The target was a Mucorales protein annotated as containing the N-terminal domain of PAN2, the catalytic subunit of the PAN2-PAN3 deadenylation complex. The site lay mainly on β-strands and mixed basic, aromatic and aliphatic side chains.

Target sequence: MESAWTEVQQICDTNPNKVSPVSALCWDPYHELLWVGNDTGRVCSYYGKGLQKYTSFKAHVDQQIRQIRVTERGVISLSPKSVQMRDRQGLVRWNIR

Starting antibody Fv: VH: EVQLVESGGGLVKPGGSLRLSCAASGFDYDYYTSHWVRQAPGKGLEWVSSIGEDGEDIYYADSVKGRFTISRDNSGNSLFLQMNSLRVEDTAVYYCARQGYVLTGFGEGKYTFNWGQGTLVTVSS VL: QSVLTQTPSASGTPGQRVTISCSGSRSNIGLSDVYWFQQFPGAAPQLLIYRNKDRASGVPARFSGSKSDTSASLAISGLRSEDEAHYYCAAWDVGSQQNVFGGGTKVTVL

This is the structural model for those sequences.
């Protein structure tokens, strides 16, 4: 729904007065999560049909999230300068620059 | 290995303020979440606050919201807890902790969760 | 009044198996990984189990964690006197956006 999508975009940013465009999406079939990446390098996840915020972290500082991939072990995000994997709690498991 | 040392505890009257610090020494890791966890005398562990690696993802327990402020310096070597409007029920040993994977090159990092020794805060008339 | 419920105590003789339960809800244990911490008298806590069942570095294999639905368990097989400590479960609670702990279980070795 359009209003719920607008709220997700707004919640994904830590500054509610500056909304950064969504640049990547990935459904997480292992945990019923929607993973969202934006143009500033933030990654957020949302649970369920109400899109309740689950986790949030700055994966790639000031770099657009180009892709998100989900595995059983965690979430992989890709930016122009690096590839990073985090667990679902947001802790970096590995990082490749 | 990282060693965490808390400081700033002491005796303070209700309504007063204290600022706790947690300094890291030894080998450090690049990506971690920091926590404050407290333990009242004879009681269990109570989570107080957490702050993400970039200082932006900040969370508080309901019991301390509006009174306590967590922060970290940009280098990531120090963690702080500003405690205002202190109450008797805030009396506890306050621990800092770090949670993350230690990255050692290619491959998956080693999961760690390091705790400091704690600093005692006593709120009493 | 902890968000996660643990029984206050458990006991056994050396060599026995002791199981500690941790009961929560969908918003915490149901959706998030469970952590277990061990705390000896007068000392800071130490990580024992992360991600429900993974042992921290240096933790003996006789410690095992598991999770089913909204509950988690820590088992100590081959109980030793050095296992006498308090044990705490913890998890992230999605609904409140907070970490939550159990009230702790004191394990006594008879």
């Amino acid at each position: 729904m359009e209003s719920a999508w607008t709220e997700v975009q707004q919640i994904c940013d830590t500054n509610p007065n500056k909304v950064s465009p969504v640049s990547a999406l990935c459904w997480d079939p292992y945990h019923e999560l929607l993973w969202v990446g934006n143009d500033t390098g933030r990654v957020c996840s949302y649970y369920g049909k109400g899109l309740q915020k689950y986790t949030s972290f700055k994966a790639h500082v000031d770099q657009q999230i180009r892709q998100i991939r989900v595995t059983e072990r965690g979430v992989i995000s890709l930016s122009p300068k690096s590839v990073q994997m985090r667990d679902r709690q947001g802790l970096v498991r590995w990082n490749i620059r | 290995e990282v060693q965490l040392v808390e400081s700033g505890g002491g005796l303070v009257k209700p309504g007063g303020s204290l600022r706790l610090s947690c300094a890291a020494s030894g080998f450090d890791y690049d990506y971690y979440t920091s926590h404050w966890v407290r333990q009242a005398p004879g009681k269990g562990l109570e989570w107080v606050s957490s702050i993400g690696e970039d200082g932006e993802d900040i969370y508080y327990a309901d019991s301390v919201k509006g009174r306590f402020t967590i922060s970290r310096d940009n280098s990531g070597n120090s963690l702080f807890l500003q405690m205002n409007s202190l109450r008797v029920e805030d009396t506890a040993v306050y621990y800092c902790a770090r949670q993350g994977y230690v990255l050692t090159g290619f491959g998956e990092g080693k999961y760690t969760f390091n705790w400091g020794q704690g600093t005692l805060v006593t709120v009493s008339s | 009044q902890s968000v996660l419920t643990q029984t206050p105590s458990a006991s056994g003789t050396p060599g026995q198996r002791v199981t500690i339960s941790c009961s929560g809800s969908r918003s915490n244990i149901g959706l998030s990984d469970v952590y277990w911490f061990q705390q000896f008298p007068g000392a800071a806590p130490q990580l024992l189990i992360y991600r429900n069942k993974d042992r921290a570095s240096g933790v003996p294999a006789r410690f095992s964690g598991s999770k089913s639905d909204t509950s988690a368990s820590l088992a100590i097989s081959g109980l030793r006197s050095e296992d006498e400590a308090h044990y705490y479960c913890a998890a992230w609670d999605v609904g409140s956006q907070q970490n939550v702990f159990g009230g702790g279980t004191k394990v006594t070795v008879l």

Heavy- and light-chain residues carry the prefixes H: and L: and are numbered sequentially along each chain; unprefixed residues belong to the target. All structures and binding changes were computational predictions, not experimental observations. Each design was compared with its parent, the best design up to that point, initially the starting Fv.

## Design 1

For the variant carrying H:p.Asp57Thr and H:p.Gln99Ser, predicted binding was about the same. H:Thr57 replaced a salt bridge to Arg42 with a hydrogen bond and lost Ser56, while the shorter H:Ser99 drew back from Leu91. New contacts between H:Asp54 and Lys58 may have compensated. Neither substitution was kept.

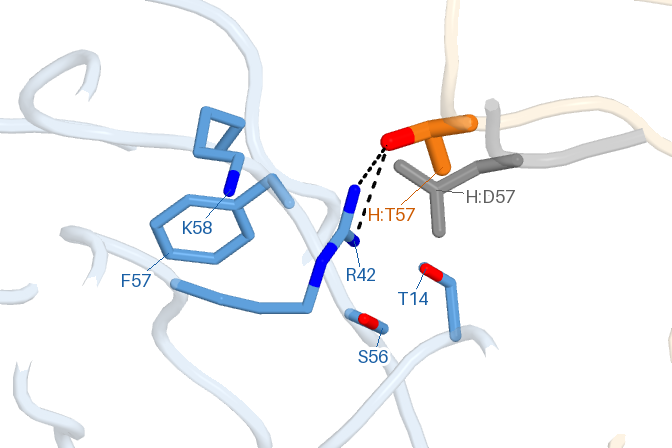
H:p.Asp57Thr near Arg42 and Ser56, with the old side chain gray, the new one orange and target residues blue. Only one of the repeated predictions is pictured each time, with dashes for its possible hydrogen bonds; the description keeps to bonds found in a majority of the models.

## Design 2

The H:p.Glu53Trp variant showed poorer predicted binding and was dropped. The glutamate had formed a salt bridge with Arg86; tryptophan instead lay against Lys58 and Val61 and hydrogen-bonded to the Lys58 backbone. H:Asp57 also lost Ser56. The added packing apparently did not repay these losses.

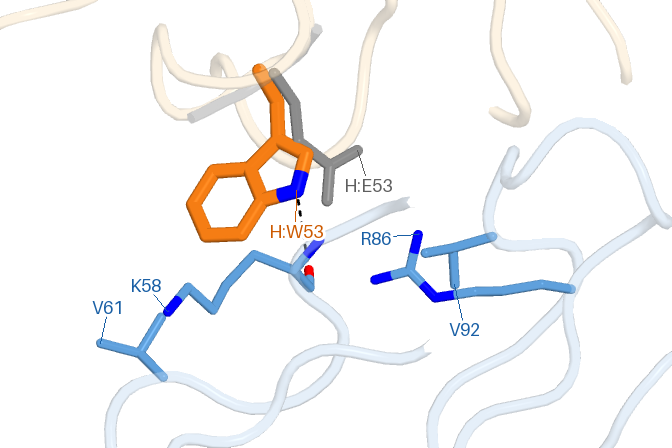
H:p.Glu53Trp with Lys58, Val61 and Arg86.

## Design 3

With H:p.Leu103Ser and L:p.Val94Ile installed, the Fv was modelled as an equivalent binder, and the parent stood. H:Ser103 gave up only marginal contacts along Val92 to Asn95. L:Ile94 kept valine's packing against Gln52 and Tyr54 and reached Tyr47 and Lys53, without evident net benefit.

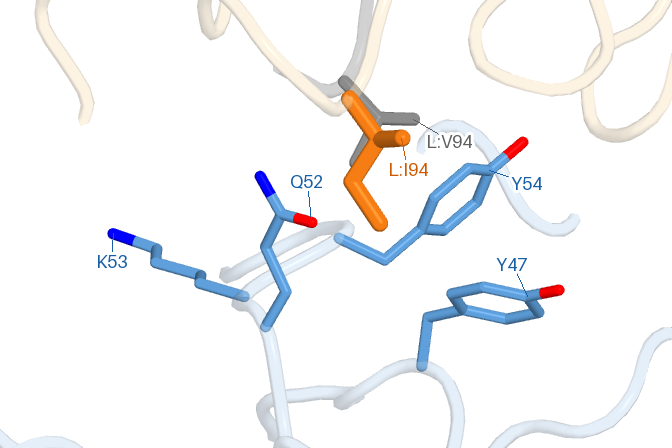
L:p.Val94Ile with Tyr47, Gln52, Lys53 and Tyr54.

## Design 4

When H:p.Asp57Asn and L:p.Val94Glu were introduced, the predicted complex was weaker, and both were discarded. Neutral H:Asn57 lost the Arg42 salt bridge, and L:Glu94 left Gln52 and Tyr54 for His31. The Fv shifted on the target, with H:Glu56 also leaving Arg42. Either substitution could have been responsible.

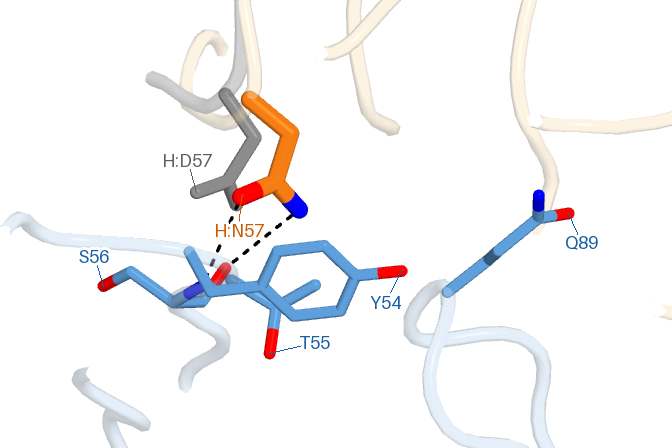
H:p.Asp57Asn near Thr55 and Ser56, with the parent superimposed on the new pose.

## Design 5

Taking on L:p.Leu31Tyr and L:p.Ser32Gly resulted in a computed loss of binding, so the parent remained. Leucine had rested on Tyr47, with a backbone hydrogen bond to Tyr54. Tyrosine covered Leu33, Tyr47 and Tyr54 and hydrogen-bonded to His31, while L:Gly32, like the serine, only grazed the target. These contacts did not explain the loss.

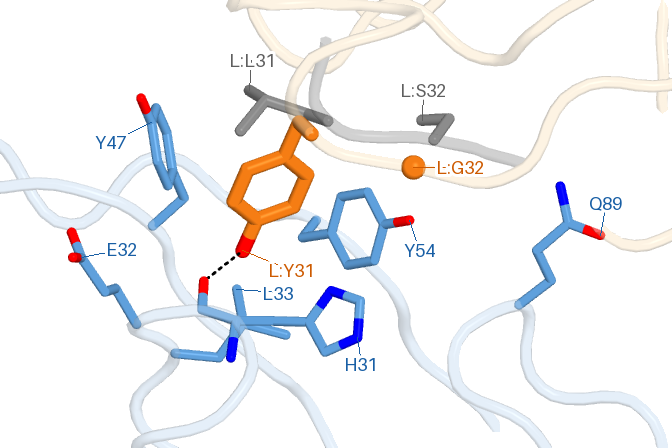
L:p.Leu31Tyr and L:p.Ser32Gly with His31, Leu33, Tyr47 and Tyr54.

## Design 6

H:p.Glu108Leu produced predicted binding equivalent to the parent's and was not retained. Leucine still lay against Arg93, but the salt bridges to Arg73 and Arg93 disappeared, as did the backbone hydrogen bond from H:Gly109 to Arg93. These charge pairs seemed to contribute little overall.

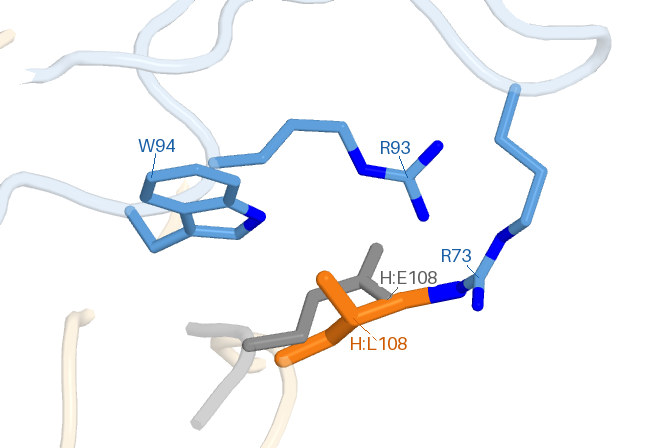
H:p.Glu108Leu with Arg73, Arg93 and Trp94.

## Design 7

For the H:p.Tyr31Asn and H:p.Asp57Ser variant, the interface was predicted to bind worse, and the pair was rejected. H:Asn31 preserved contact with Val92, whereas H:Ser57 lost Arg42 and held only the Ser56 backbone. H:Tyr111 also left Leu91. The missing salt bridge was a plausible cause, though not isolated.

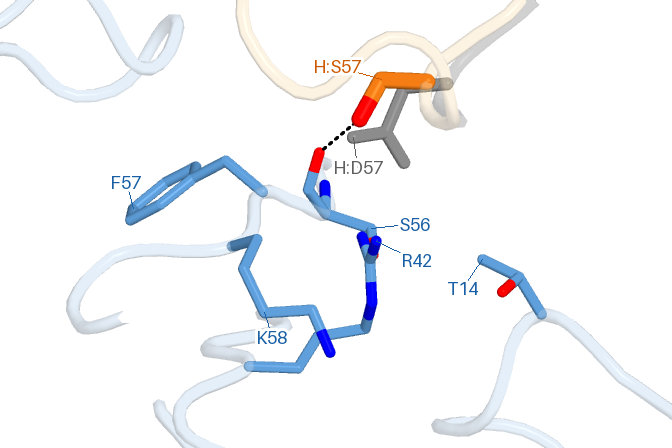
H:p.Asp57Ser with Arg42, Ser56 and Phe57.

## Design 8

The L:p.Leu31Ile variant showed better predicted binding and became the parent. Isoleucine extended the packing from Tyr47 to Leu33 and Tyr54, and its backbone hydrogen bond moved from Tyr54 to His31. L:Gln97 gained a hydrogen bond to the Tyr54 backbone. The β-branched side chain probably fitted this hydrophobic patch well; coverage alone seemed insufficient, since tyrosine had reached the same residues in design 5.

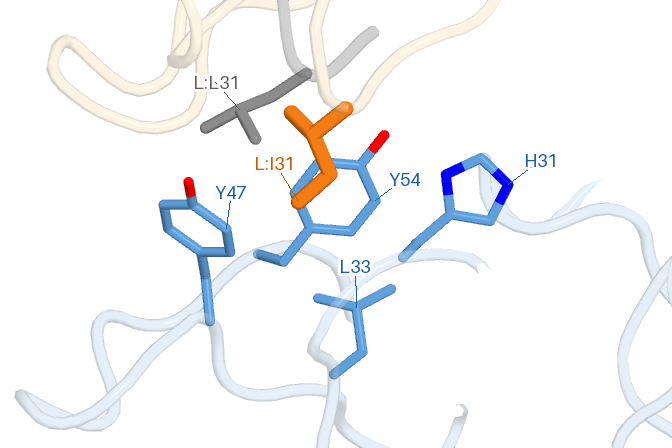
L:p.Leu31Ile with His31, Leu33, Tyr47 and Tyr54.

## Design 9

With H:p.Tyr111Ile and L:p.Arg26Phe installed, the Fv was predicted to be a comparable binder, and neither was adopted. H:Ile111 maintained packing against Leu91, suggesting that a ring was unnecessary there. L:Phe26 exchanged arginine's hydrogen bond to Tyr47 for nonpolar contact with the same residue.

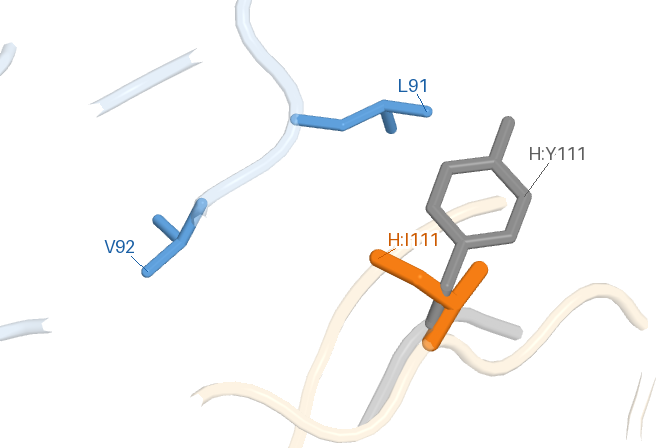
H:p.Tyr111Ile near Leu91 and Val92, with the parent superimposed on the new pose.

## Design 10

When H:p.Asp54Glu and H:p.Asp57Gly were introduced, the modelled complex was weaker, leaving the parent in place. Both aspartates had formed salt bridges with Arg42, and neither replacement made lasting contact with the target. Glutamate preserved the charge but not the pairing, which suggested that placement also mattered.

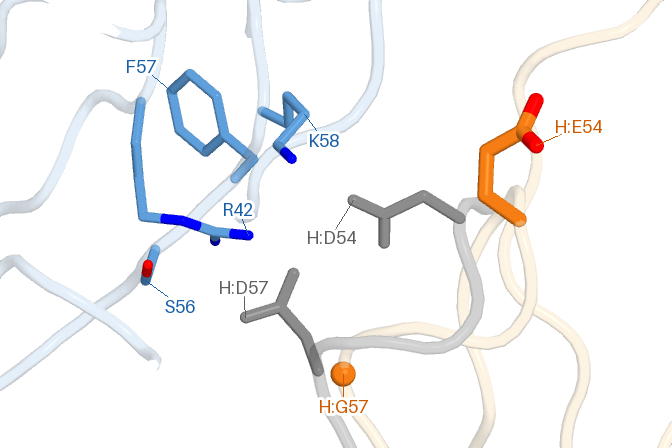
H:p.Asp57Gly and H:p.Asp54Glu with Arg42, Ser56 and Lys58.

## Design 11

Taking on H:p.Gly109Gln resulted in essentially no change in computed binding, and it was not kept. Glycine had hydrogen-bonded to Arg93 backbone to backbone; glutamine still bonded to that backbone and added packing. H:Glu108 lost its salt bridges to Arg73 and Arg93, again at no apparent net cost.

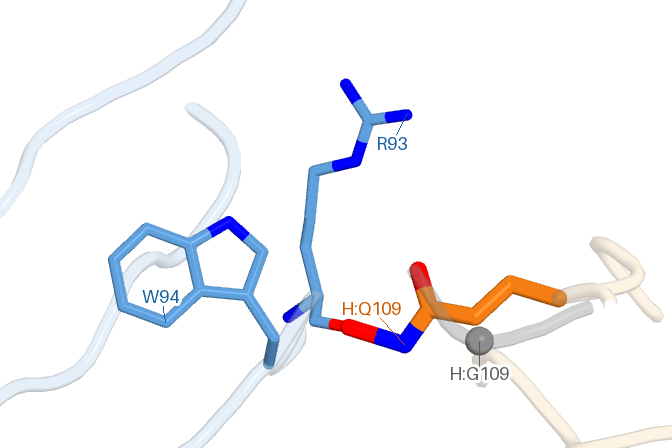
H:p.Gly109Gln with Arg93 and Trp94.

## Design 12

H:p.Leu103Gly with L:p.Val94Gly produced predicted binding similar to that of the parent, which was retained. L:Gly94 gave up valine's packing against Tyr47, Gln52 and Tyr54, and H:Gly103 lost only glancing contacts. Neighbouring H:Thr104 newly engaged Val92, Arg93 and the Asn95 backbone, possibly offsetting the losses.

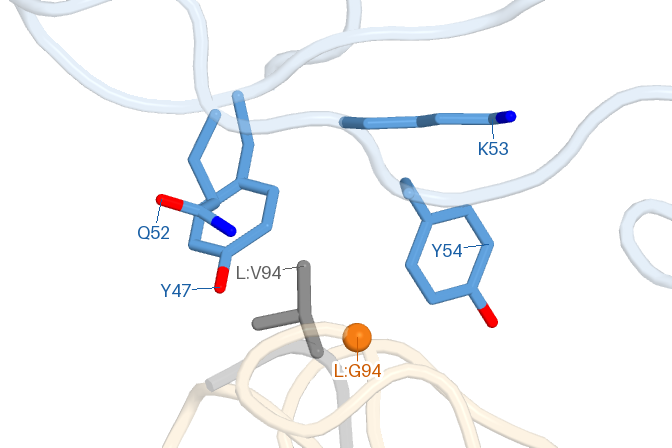
L:p.Val94Gly with Tyr47, Gln52 and Tyr54.

## Design 13

For the H:p.Gln99Ser and L:p.Val94Ala variant, the interface was predicted to bind better, and both substitutions were carried forward. L:Ala94 stayed against Tyr47 and Tyr54 but released Gln52, while H:Ser99 largely withdrew from Leu91. Packing appeared between H:Tyr101 and Asp87, H:Leu103 and Arg93, and L:Trp92 and Thr55, although H:Asp57 lost Ser56 and H:Tyr101 lost Val92. Smaller side chains may have let neighbours settle closer. Neither substitution was tested alone, and H:p.Gln99Ser had brought no gain in its design 1 pairing.

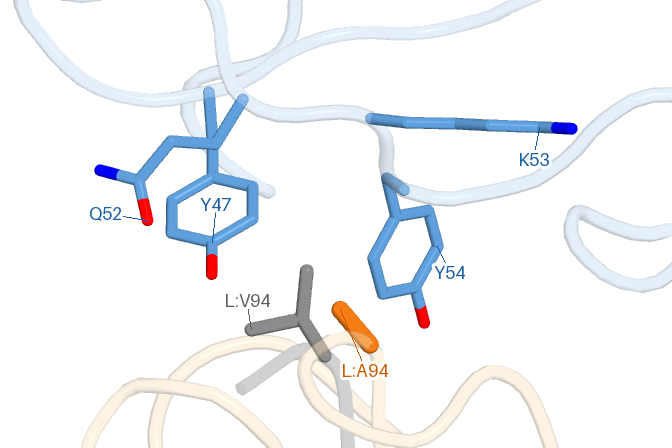
L:p.Val94Ala with Tyr47, Gln52 and Tyr54.

## Design 14

The H:p.Glu53Asp and L:p.Gly95Ser variant showed essentially unchanged predicted binding and was set aside. The shorter H:Asp53 kept the Arg86 salt bridge, and L:Ser95 merely brushed Tyr47. Together with design 2, this suggested that charge mattered more than exact length opposite Arg86.

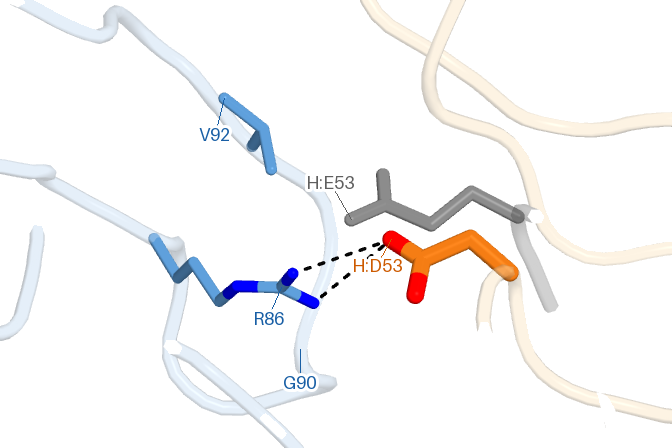
H:p.Glu53Asp with Arg86, Gly90 and Val92.

## Design 15

With H:p.Asp57Tyr and L:p.Gln97Asp installed, the Fv was predicted to be a far inferior binder and was discarded. H:Tyr57 retained contact with Phe57 and the Lys58 backbone but lost Arg42. L:Asp97 lost glutamine's hydrogen bonds to the Lys53 and Tyr54 backbone, perhaps because a carboxylate cannot donate them, and L:Trp92 lost its bond to Tyr54. Disruption on both chains may explain the size of the decline.

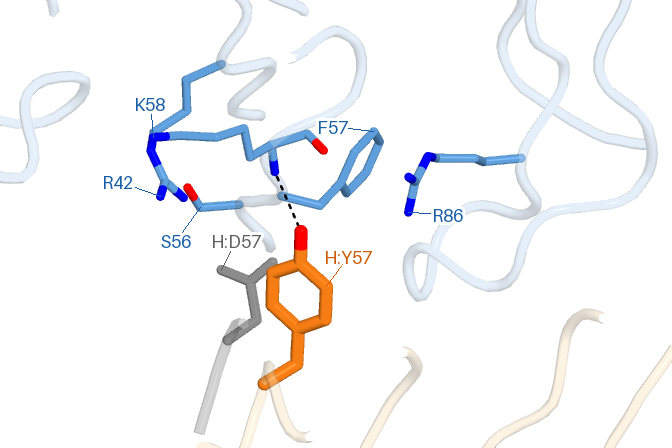
H:p.Asp57Tyr with Arg42, Phe57 and Lys58.

## Final design and target preferences

The best overall was design 13, which combined L:p.Leu31Ile, H:p.Gln99Ser and L:p.Val94Ala. It was predicted to bind far better than the starting Fv, with a confidently modelled interface.

Final sequence: VH: EVQLVESGGGLVKPGGSLRLSCAASGFDYDYYTSHWVRQAPGKGLEWVSSIGEDGEDIYYADSVKGRFTISRDNSGNSLFLQMNSLRVEDTAVYYCARSGYVLTGFGEGKYTFNWGQGTLVTVSS VL: QSVLTQTPSASGTPGQRVTISCSGSRSNIGISDVYWFQQFPGAAPQLLIYRNKDRASGVPARFSGSKSDTSASLAISGLRSEDEAHYYCAAWDAGSQQNVFGGGTKVTVL

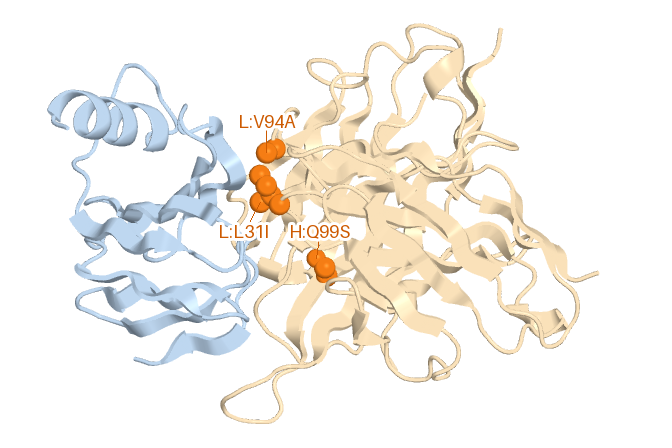
The final complex, with the target pale blue, the binder pale orange and side chains that differ from the start as orange spheres.

On the heavy chain, the predictions favored acidic residues facing Arg42 and Arg86: H:Asp57, and either H:Glu53 or H:Asp53. Every design in which the replacement for H:Asp57 lost Arg42 fared worse, although each carried a second substitution; threonine, which kept a hydrogen bond, was tolerated. H:Tyr101 and a hydrophobic residue at H:111 covered Leu91, whereas the H:Glu108 salt bridges appeared dispensable.

On the light chain, the predictions favored L:Ile31 against Leu33, Tyr47 and Tyr54, a small L:Ala94 in combination with H:Ser99, and hydrogen-bond donors such as L:Trp92 and L:Gln97 along the Lys53 and Tyr54 backbone. They disfavored tryptophan at H:53 and, in paired substitutions, acids at L:94 or L:97 and L:Tyr31 with L:Gly32.